# Minibinder design against a Micromonospora tetratricopeptide repeat protein

The binder covered a mostly helical surface of a tetratricopeptide repeat protein from Micromonospora, where leucines, alanines and a valine lay among histidines and charged side chains. The 72-residue starting design met it with helices 2 and 3 and the loop between them. All structures and binding changes described here came from computation, not experiment.

Target sequence: MYTDEDKHGPSGQPVLAALHDLATAHRQAGHHQRAYHAYRHLADQLTVTAGPGAHPTLATQATLALVLRDLGHCGAARHLLADTITTHRRAHPHHPATARMLQHLNELRRHCADRGHNHPDIEFDAAENQRQHSQAGN

Starting binder sequence: MIEELDKYIDKLSKSEAATLFELLKYLRKYPADKEDRKEVKKFLKKAKKKDPSSKEDRKKIRDFLKKVLKEN

Predicted complex (target, then binder):
Amino acid sequence: MYTDEDKHGPSGQPVLAALHDLATAHRQAGHHQRAYHAYRHLADQLTVTAGPGAHPTLATQATLALVLRDLGHCGAARHLLADTITTHRRAHPHHPATARMLQHLNELRRHCADRGHNHPDIEFDAAENQRQHSQAGN
Amino acid sequence: MIEELDKYIDKLSKSEAATLFELLKYLRKYPADKEDRKEVKKFLKKAKKKDPSSKEDRKKIRDFLKKVLKEN
């Protein structure tokens, strides 16, 4: 979505490319929870390998925000996308993806307003999602 | 069937086997579905017979694939 084809996959590592393809397949199939978990894992790996300000990391975070919207987490989606745009504009001032992210943020704000989900942007807590480890009577 | 994948498993390089093992570790966190199976098969079909993985590594991958893909 925000990654161009000259990347041929995030950071060029084979496992990250496989995770990206998996996440995209689930998203295209409408499997939003599995898409979220795959994009989340991918974003964590990219933060470690490429850095938190790298374009592929930020592109993945922007896509993750749209998956959060699809899951009904409007506040978390707006917060993540706004933070991602702020960082991407600073780190990559000439990259065209910033404009696409801004367009999607505007659409996301309208989507949330139409559903009455206008509560303040809140950070989607990775620990809150990870609290499923206590459910993990796994 | 996992048996139809045996020819691709046998072609795995050492690096491809390591990558697939990490992907399977991730997929073990939940029951695999159609999209998960499709992506695993897609990865296997890209296998190139260069720097071949060991017989033991291929056995481990086969056993792990059975777990992840729920072979009946």

Each candidate carried replacements in the binder and was compared with the parent sequence, the best design up to that point.

## 1. Positions 30 and 35

With Y to Q at position 30 and E to K at position 35, predicted binding deteriorated sharply relative to the parent sequence. Binder Y30, in the loop, had rested against target R34, and E35, in helix 3, against target H26 and A29. The candidate could not be placed reliably on the target, and neither replacement could be singled out as the cause.

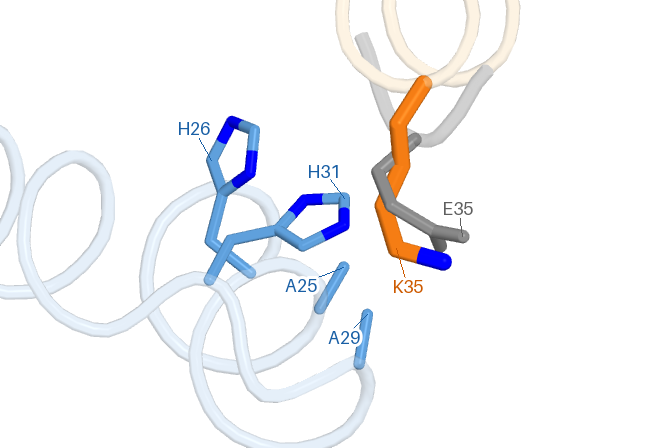
E to K at position 35 near target A25, H26, A29 and H31, with the old side chain gray, the new one orange and target residues blue. Only one of the repeated predictions is pictured each time, with dashes for its possible hydrogen bonds; the text goes by what most predictions agree on, which may be fewer bonds.

## 2. Position 31

For binding to the target, P to G at position 31 was predicted to be detrimental. The backbone of binder P31 had hydrogen-bonded to target R34, whereas the candidate had no dependable placement. Glycine is far more flexible than proline and may have loosened the loop.

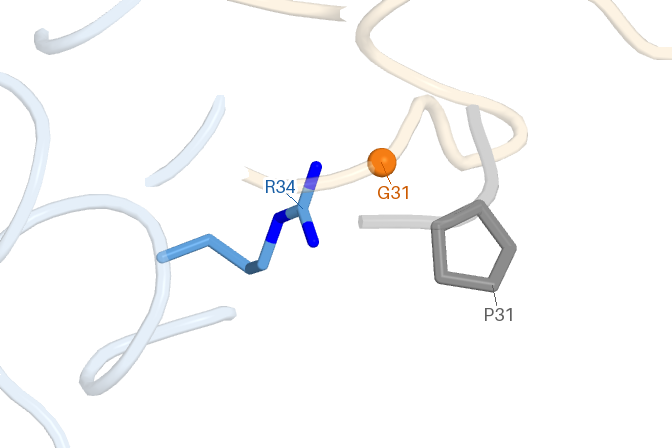
P to G at position 31, beside target R34.

## 3. Position 39

E to P at position 39 gave a binder modelled as likely looser than the parent sequence. Binder E39 had touched target D21, L22 and A25, and no convincing complex emerged without it. Proline lacks a backbone amide hydrogen and probably disturbed helix 3.

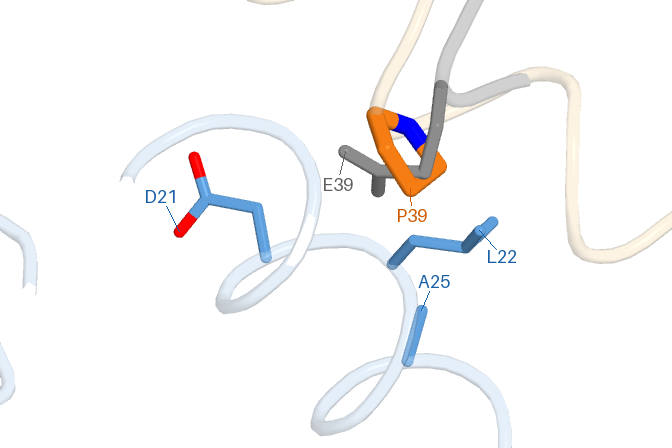
E to P at position 39, with target D21, L22 and A25.

## 4. Position 39

With E to F at position 39, predicted binding improved. The glutamate had held a negative charge close to target D21. Phenylalanine removed that likely repulsion and laid a nonpolar ring against target A18, D21 and L22. Elsewhere, binder E22 gained contact with target V15, while binder L27 lost its packing against target L22 and binder D33 its hydrogen bond to target H31. This candidate became the parent sequence.

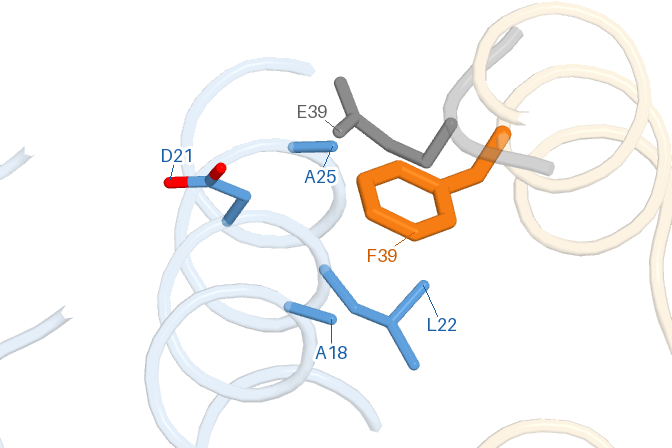
E to F at position 39, with target A18, D21, L22 and A25.

## 5. Position 35

E to V at position 35 was computed to be highly detrimental to binding. Binder E35 had lain across target A25, H26 and A29. The valine candidate's position on the target was uncertain, leaving no new contacts to explain the drop.

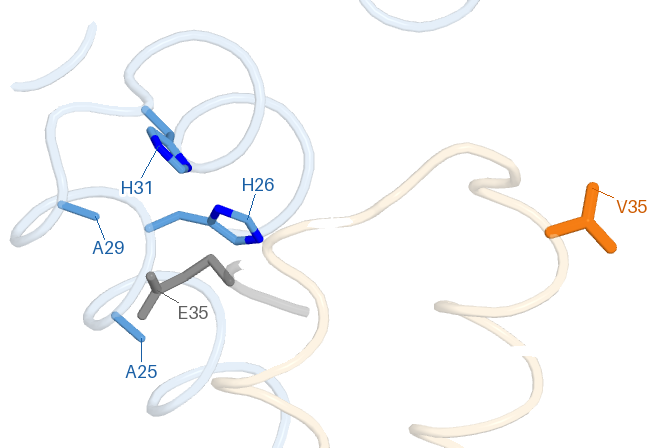
E to V at position 35, laid onto the earlier design's pose, with target A25, H26, A29 and H31.

## 6. Position 31

P to G at position 31, now alongside F39, gave a binder expected to be looser than the parent sequence. The backbone hydrogen bond to target R34 survived, but binder Y30 came away from that arginine and binder E35 from target A25. This suggested that proline helped hold its neighbours in place.

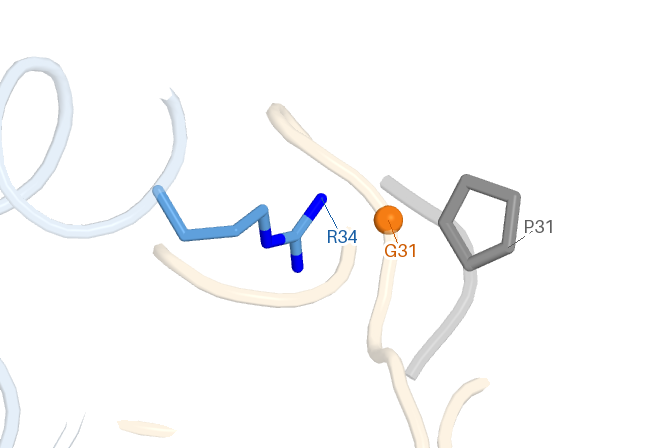
P to G at position 31, next to target R34.

## 7. Position 22

With E to Q at position 22, modelled binding improved. In helix 2, the glutamate had leaned on target V15, which the glutamine only grazed, so the contacts did not explain the gain. A neutral amide may have been easier to accommodate beside a nonpolar residue. Q22 was carried forward.

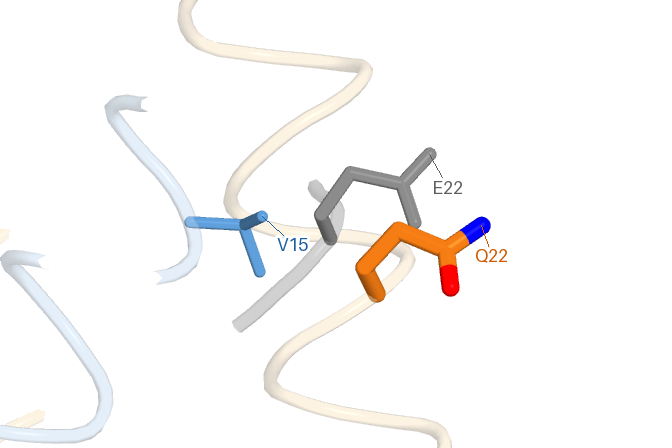
E to Q at position 22, beside target V15.

## 8. Positions 26 and 36

Together, Y to V at position 26 and D to T at position 36 were predicted to be very detrimental. Binder Y26 had nestled among target L19, L22, A38 and H41, hydrogen-bonding to the A38 backbone. Binder D36 had formed a hydrogen bond with target H26 and a salt bridge with target R34. No reliable complex remained. Valine lacks tyrosine's reach and threonine lacks aspartate's charge, so either could have been responsible.

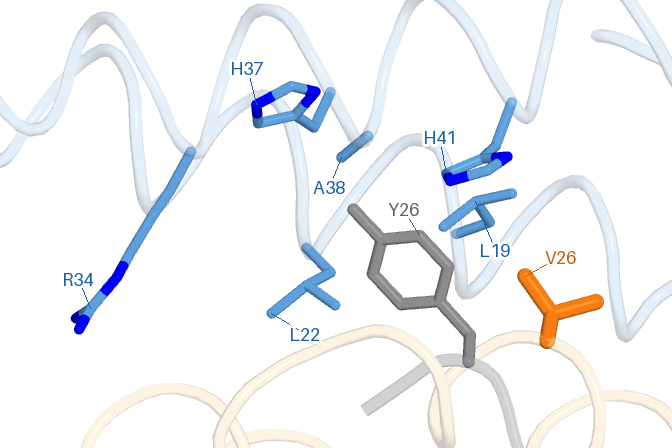
Y to V at position 26, with target L19, L22, R34, H37, A38 and H41.

## 9. Positions 26 and 29

Y to W at position 26 with K to Y at position 29 gave a binder modelled as much looser than the parent sequence. Binder K29 had only brushed target H41, while Y26 had been closely surrounded. The candidate found no well-defined placement. Tryptophan may have fitted the tyrosine's site poorly, though the two replacements were not separated.

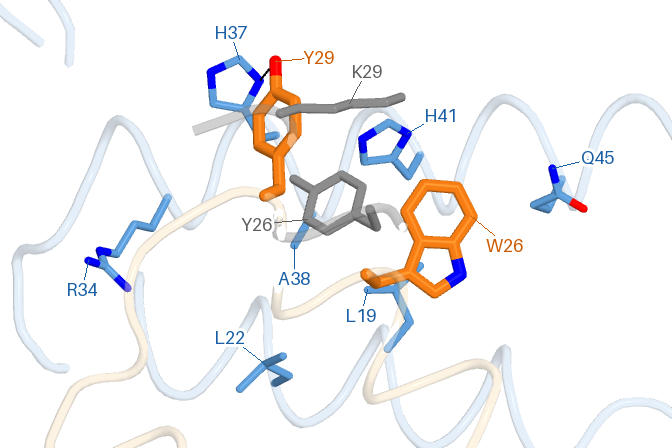
Y to W at position 26 and K to Y at position 29, with target L19, L22, R34, H37, A38, H41 and Q45.

## 10. Position 35

With E to V at position 35, this time alongside Q22, predicted binding deteriorated sharply. The glutamate had contacted target A25 and H26. As in candidate 5, the complex was too uncertain to reveal why.

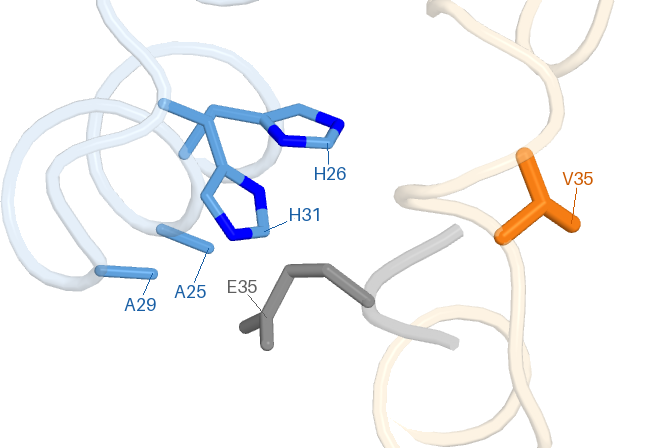
E to V at position 35, overlaid on the earlier design's pose, with target A25, H26, A29 and H31.

## 11. Positions 34 and 35

The combination of K to E at position 34 and E to V at position 35 was predicted to be beneficial. Binder V35 kept the glutamate's contacts with target A25 and H26 and added target H31. Binder position 34 made no lasting contact before or after, yet it was the only difference from candidate 10. One possible reading was that valine suited the site provided this end of helix 3 kept a negative charge, perhaps because target R34 was nearby. K to E was never tried alone. Both replacements were carried forward.

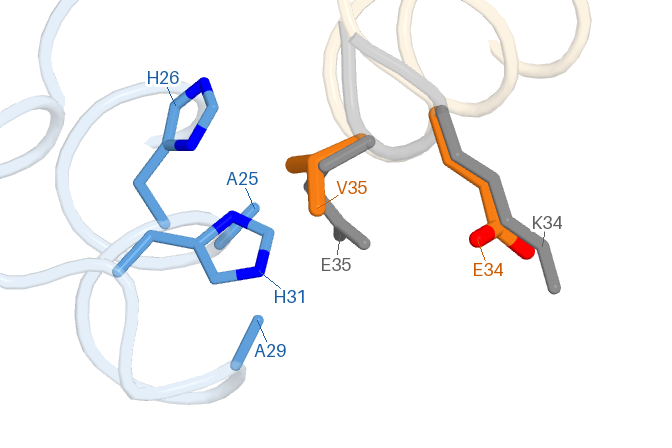
E to V at position 35 and K to E at position 34, with target A25, H26, A29 and H31.

## 12. Position 35

V to A at position 35 gave a binder expected to be looser than the parent sequence. Valine had fitted against target A25, H26 and H31, whereas alanine lost A25 and scarcely reached the histidines. A lone methyl group was apparently too small.

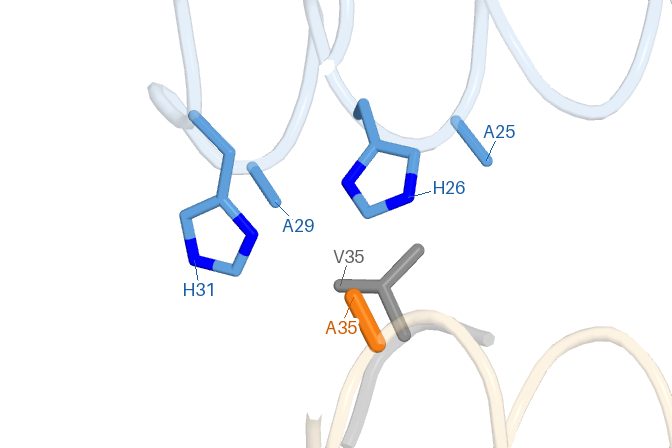
V to A at position 35, with target A25, H26, A29 and H31.

## 13. Positions 30 and 33

With Y to Q at position 30 and D to N at position 33, computed binding improved. Binder Y30 had by then been resting on target H37, and Q30 lay against target R34 instead. Binder D33 had only skimmed target H26, H31 and R34, while N33 hydrogen-bonded to H31 and settled against R34. Both amides seemed suited to this polar patch, but their contributions were not isolated. The pair entered the parent sequence.

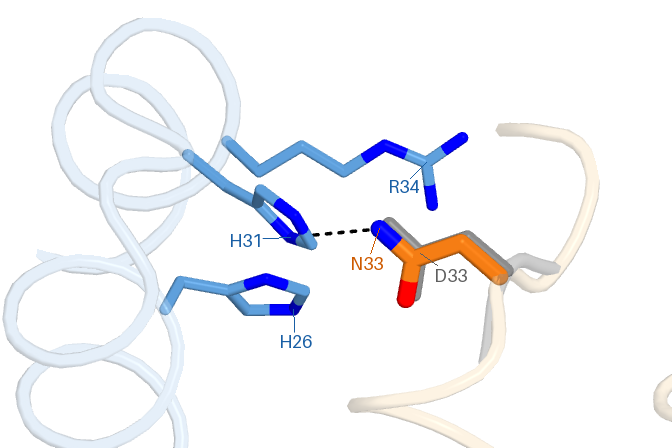
D to N at position 33, with target H26, H31 and R34.

## 14. Positions 21 and 27

F to Y at position 21 with L to I at position 27 was predicted to be about neutral. Neither aromatic residue at binder position 21 engaged the target consistently. Binder I27 met target L22 more fully than leucine had, without an evident net gain. The pair was not kept.

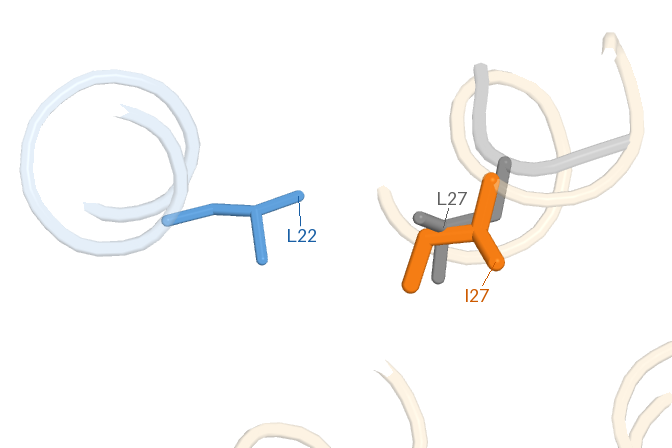
L to I at position 27, beside target L22.

## 15. Position 26

Y to M at position 26 gave a binder modelled as far looser than the parent sequence. Methionine still reached target L19, A38 and H41, but lost target L22 and the hydrogen bond to the A38 backbone. Binder L23 gained contact with target A18, which evidently did not compensate. Together with candidates 8 and 9, this suggested that the site favored tyrosine's particular ring shape and hydroxyl.

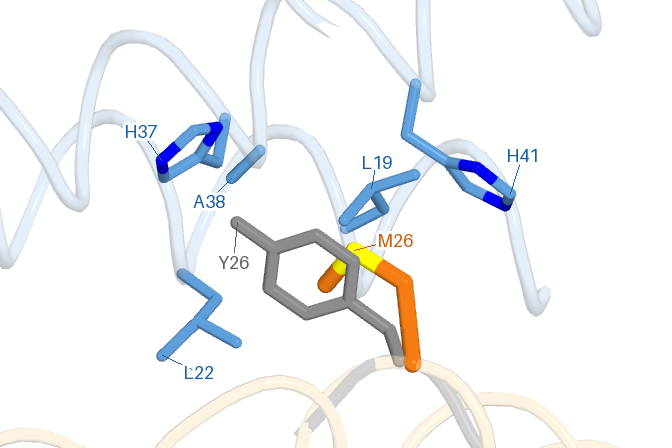
Y to M at position 26, with the old binder laid onto the new pose and target L19, L22, H37, A38 and H41 drawn.

## 16. Positions 31 and 46

With P to G at position 31 and K to R at position 46, predicted binding deteriorated. Binder position 46 had no stable target contact with either residue. G31 kept the backbone hydrogen bond to target R34, but binder Q30 lost contact with that arginine. The resemblance to candidate 6 pointed to the glycine, although R46 could not be ruled out.

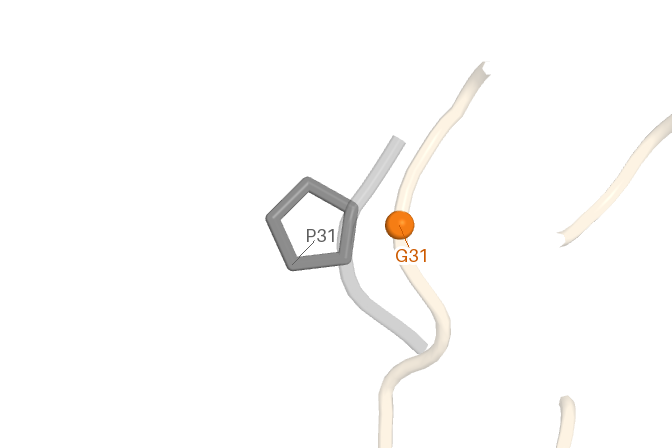
P to G at position 31, with no target residue near enough to be drawn.

## 17. Positions 2 and 51

I to F at position 2 with D to G at position 51 was computed to be detrimental. Neither binder site, in helix 1 and a loop respectively, touched the target consistently before or after. The contacts offered no explanation, though an effect on the binder's own fold was possible.

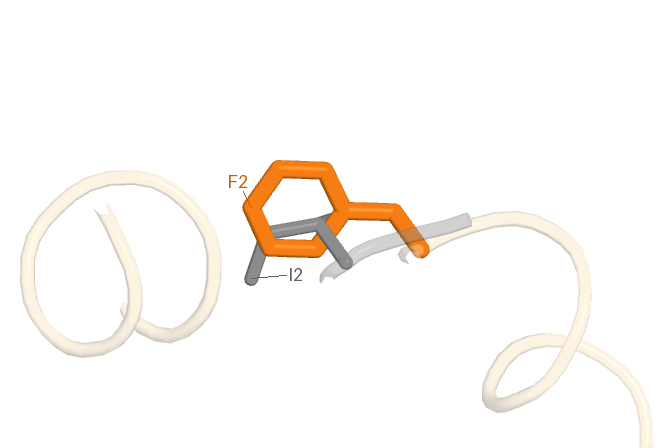
I to F at position 2, with no target residue within drawing range.

## 18. Position 32

A to L at position 32 gave a binder expected to be on par with the parent sequence. Both side chains at this loop position only brushed target R34, so the added bulk apparently found little to grip. Alanine was retained.

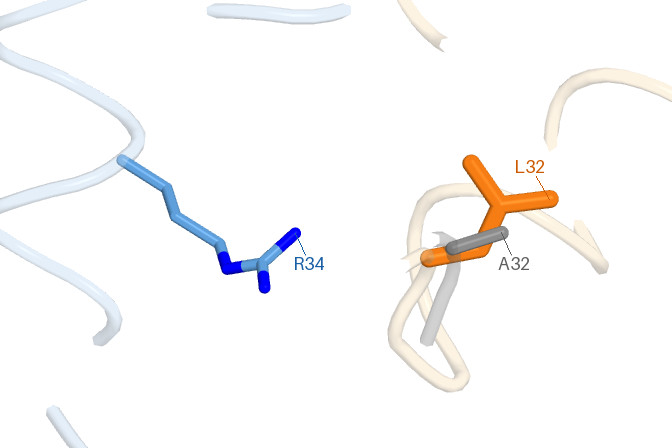
A to L at position 32, with the old binder laid onto the new pose beside target R34.

## The resulting design

The best design was candidate 13, which differed from the start by Q22, Q30, N33, E34, V35 and F39. It was predicted to bind far better than the starting design, with a confidently modelled interface.

Final binder sequence: MIEELDKYIDKLSKSEAATLFQLLKYLRKQPANEVDRKFVKKFLKKAKKKDPSSKEDRKKIRDFLKKVLKEN

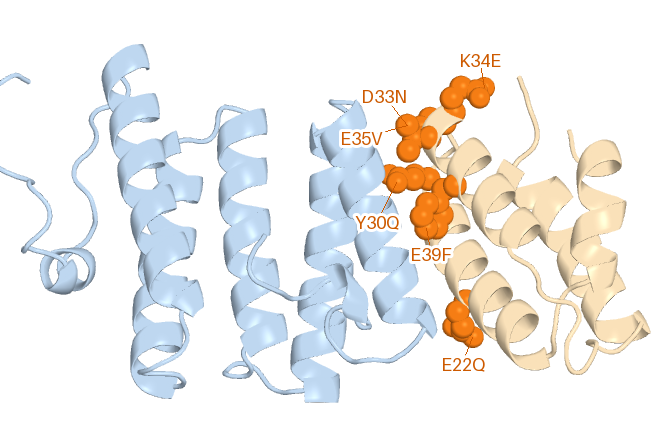
The whole final complex, with the target pale blue, the binder pale orange and side chains that differ from the start as orange spheres.

## What the target wanted from a binder

In helix 2, the predictions favored tyrosine at binder position 26, set among target L19, L22, A38 and H41 and hydrogen-bonded to the A38 backbone. Binder T19 covered target P14 and V15, and neutral Q22 was preferred to glutamate beside V15.

In the loop, they favored P31, flanked by the jointly introduced Q30 and N33, all engaging target R34, with N33 also bonding to target H31. In helix 3, binder D36 tied together target H26 and R34, though it was never varied alone. Valine was favored at position 35 only when paired with E34, and phenylalanine at position 39 suited target A18, D21 and L22.

The predictions argued against replacing binder Y26, and against glycine at position 31, alanine at 35, V35 beside K34, and proline at 39 or a negative charge there facing target D21.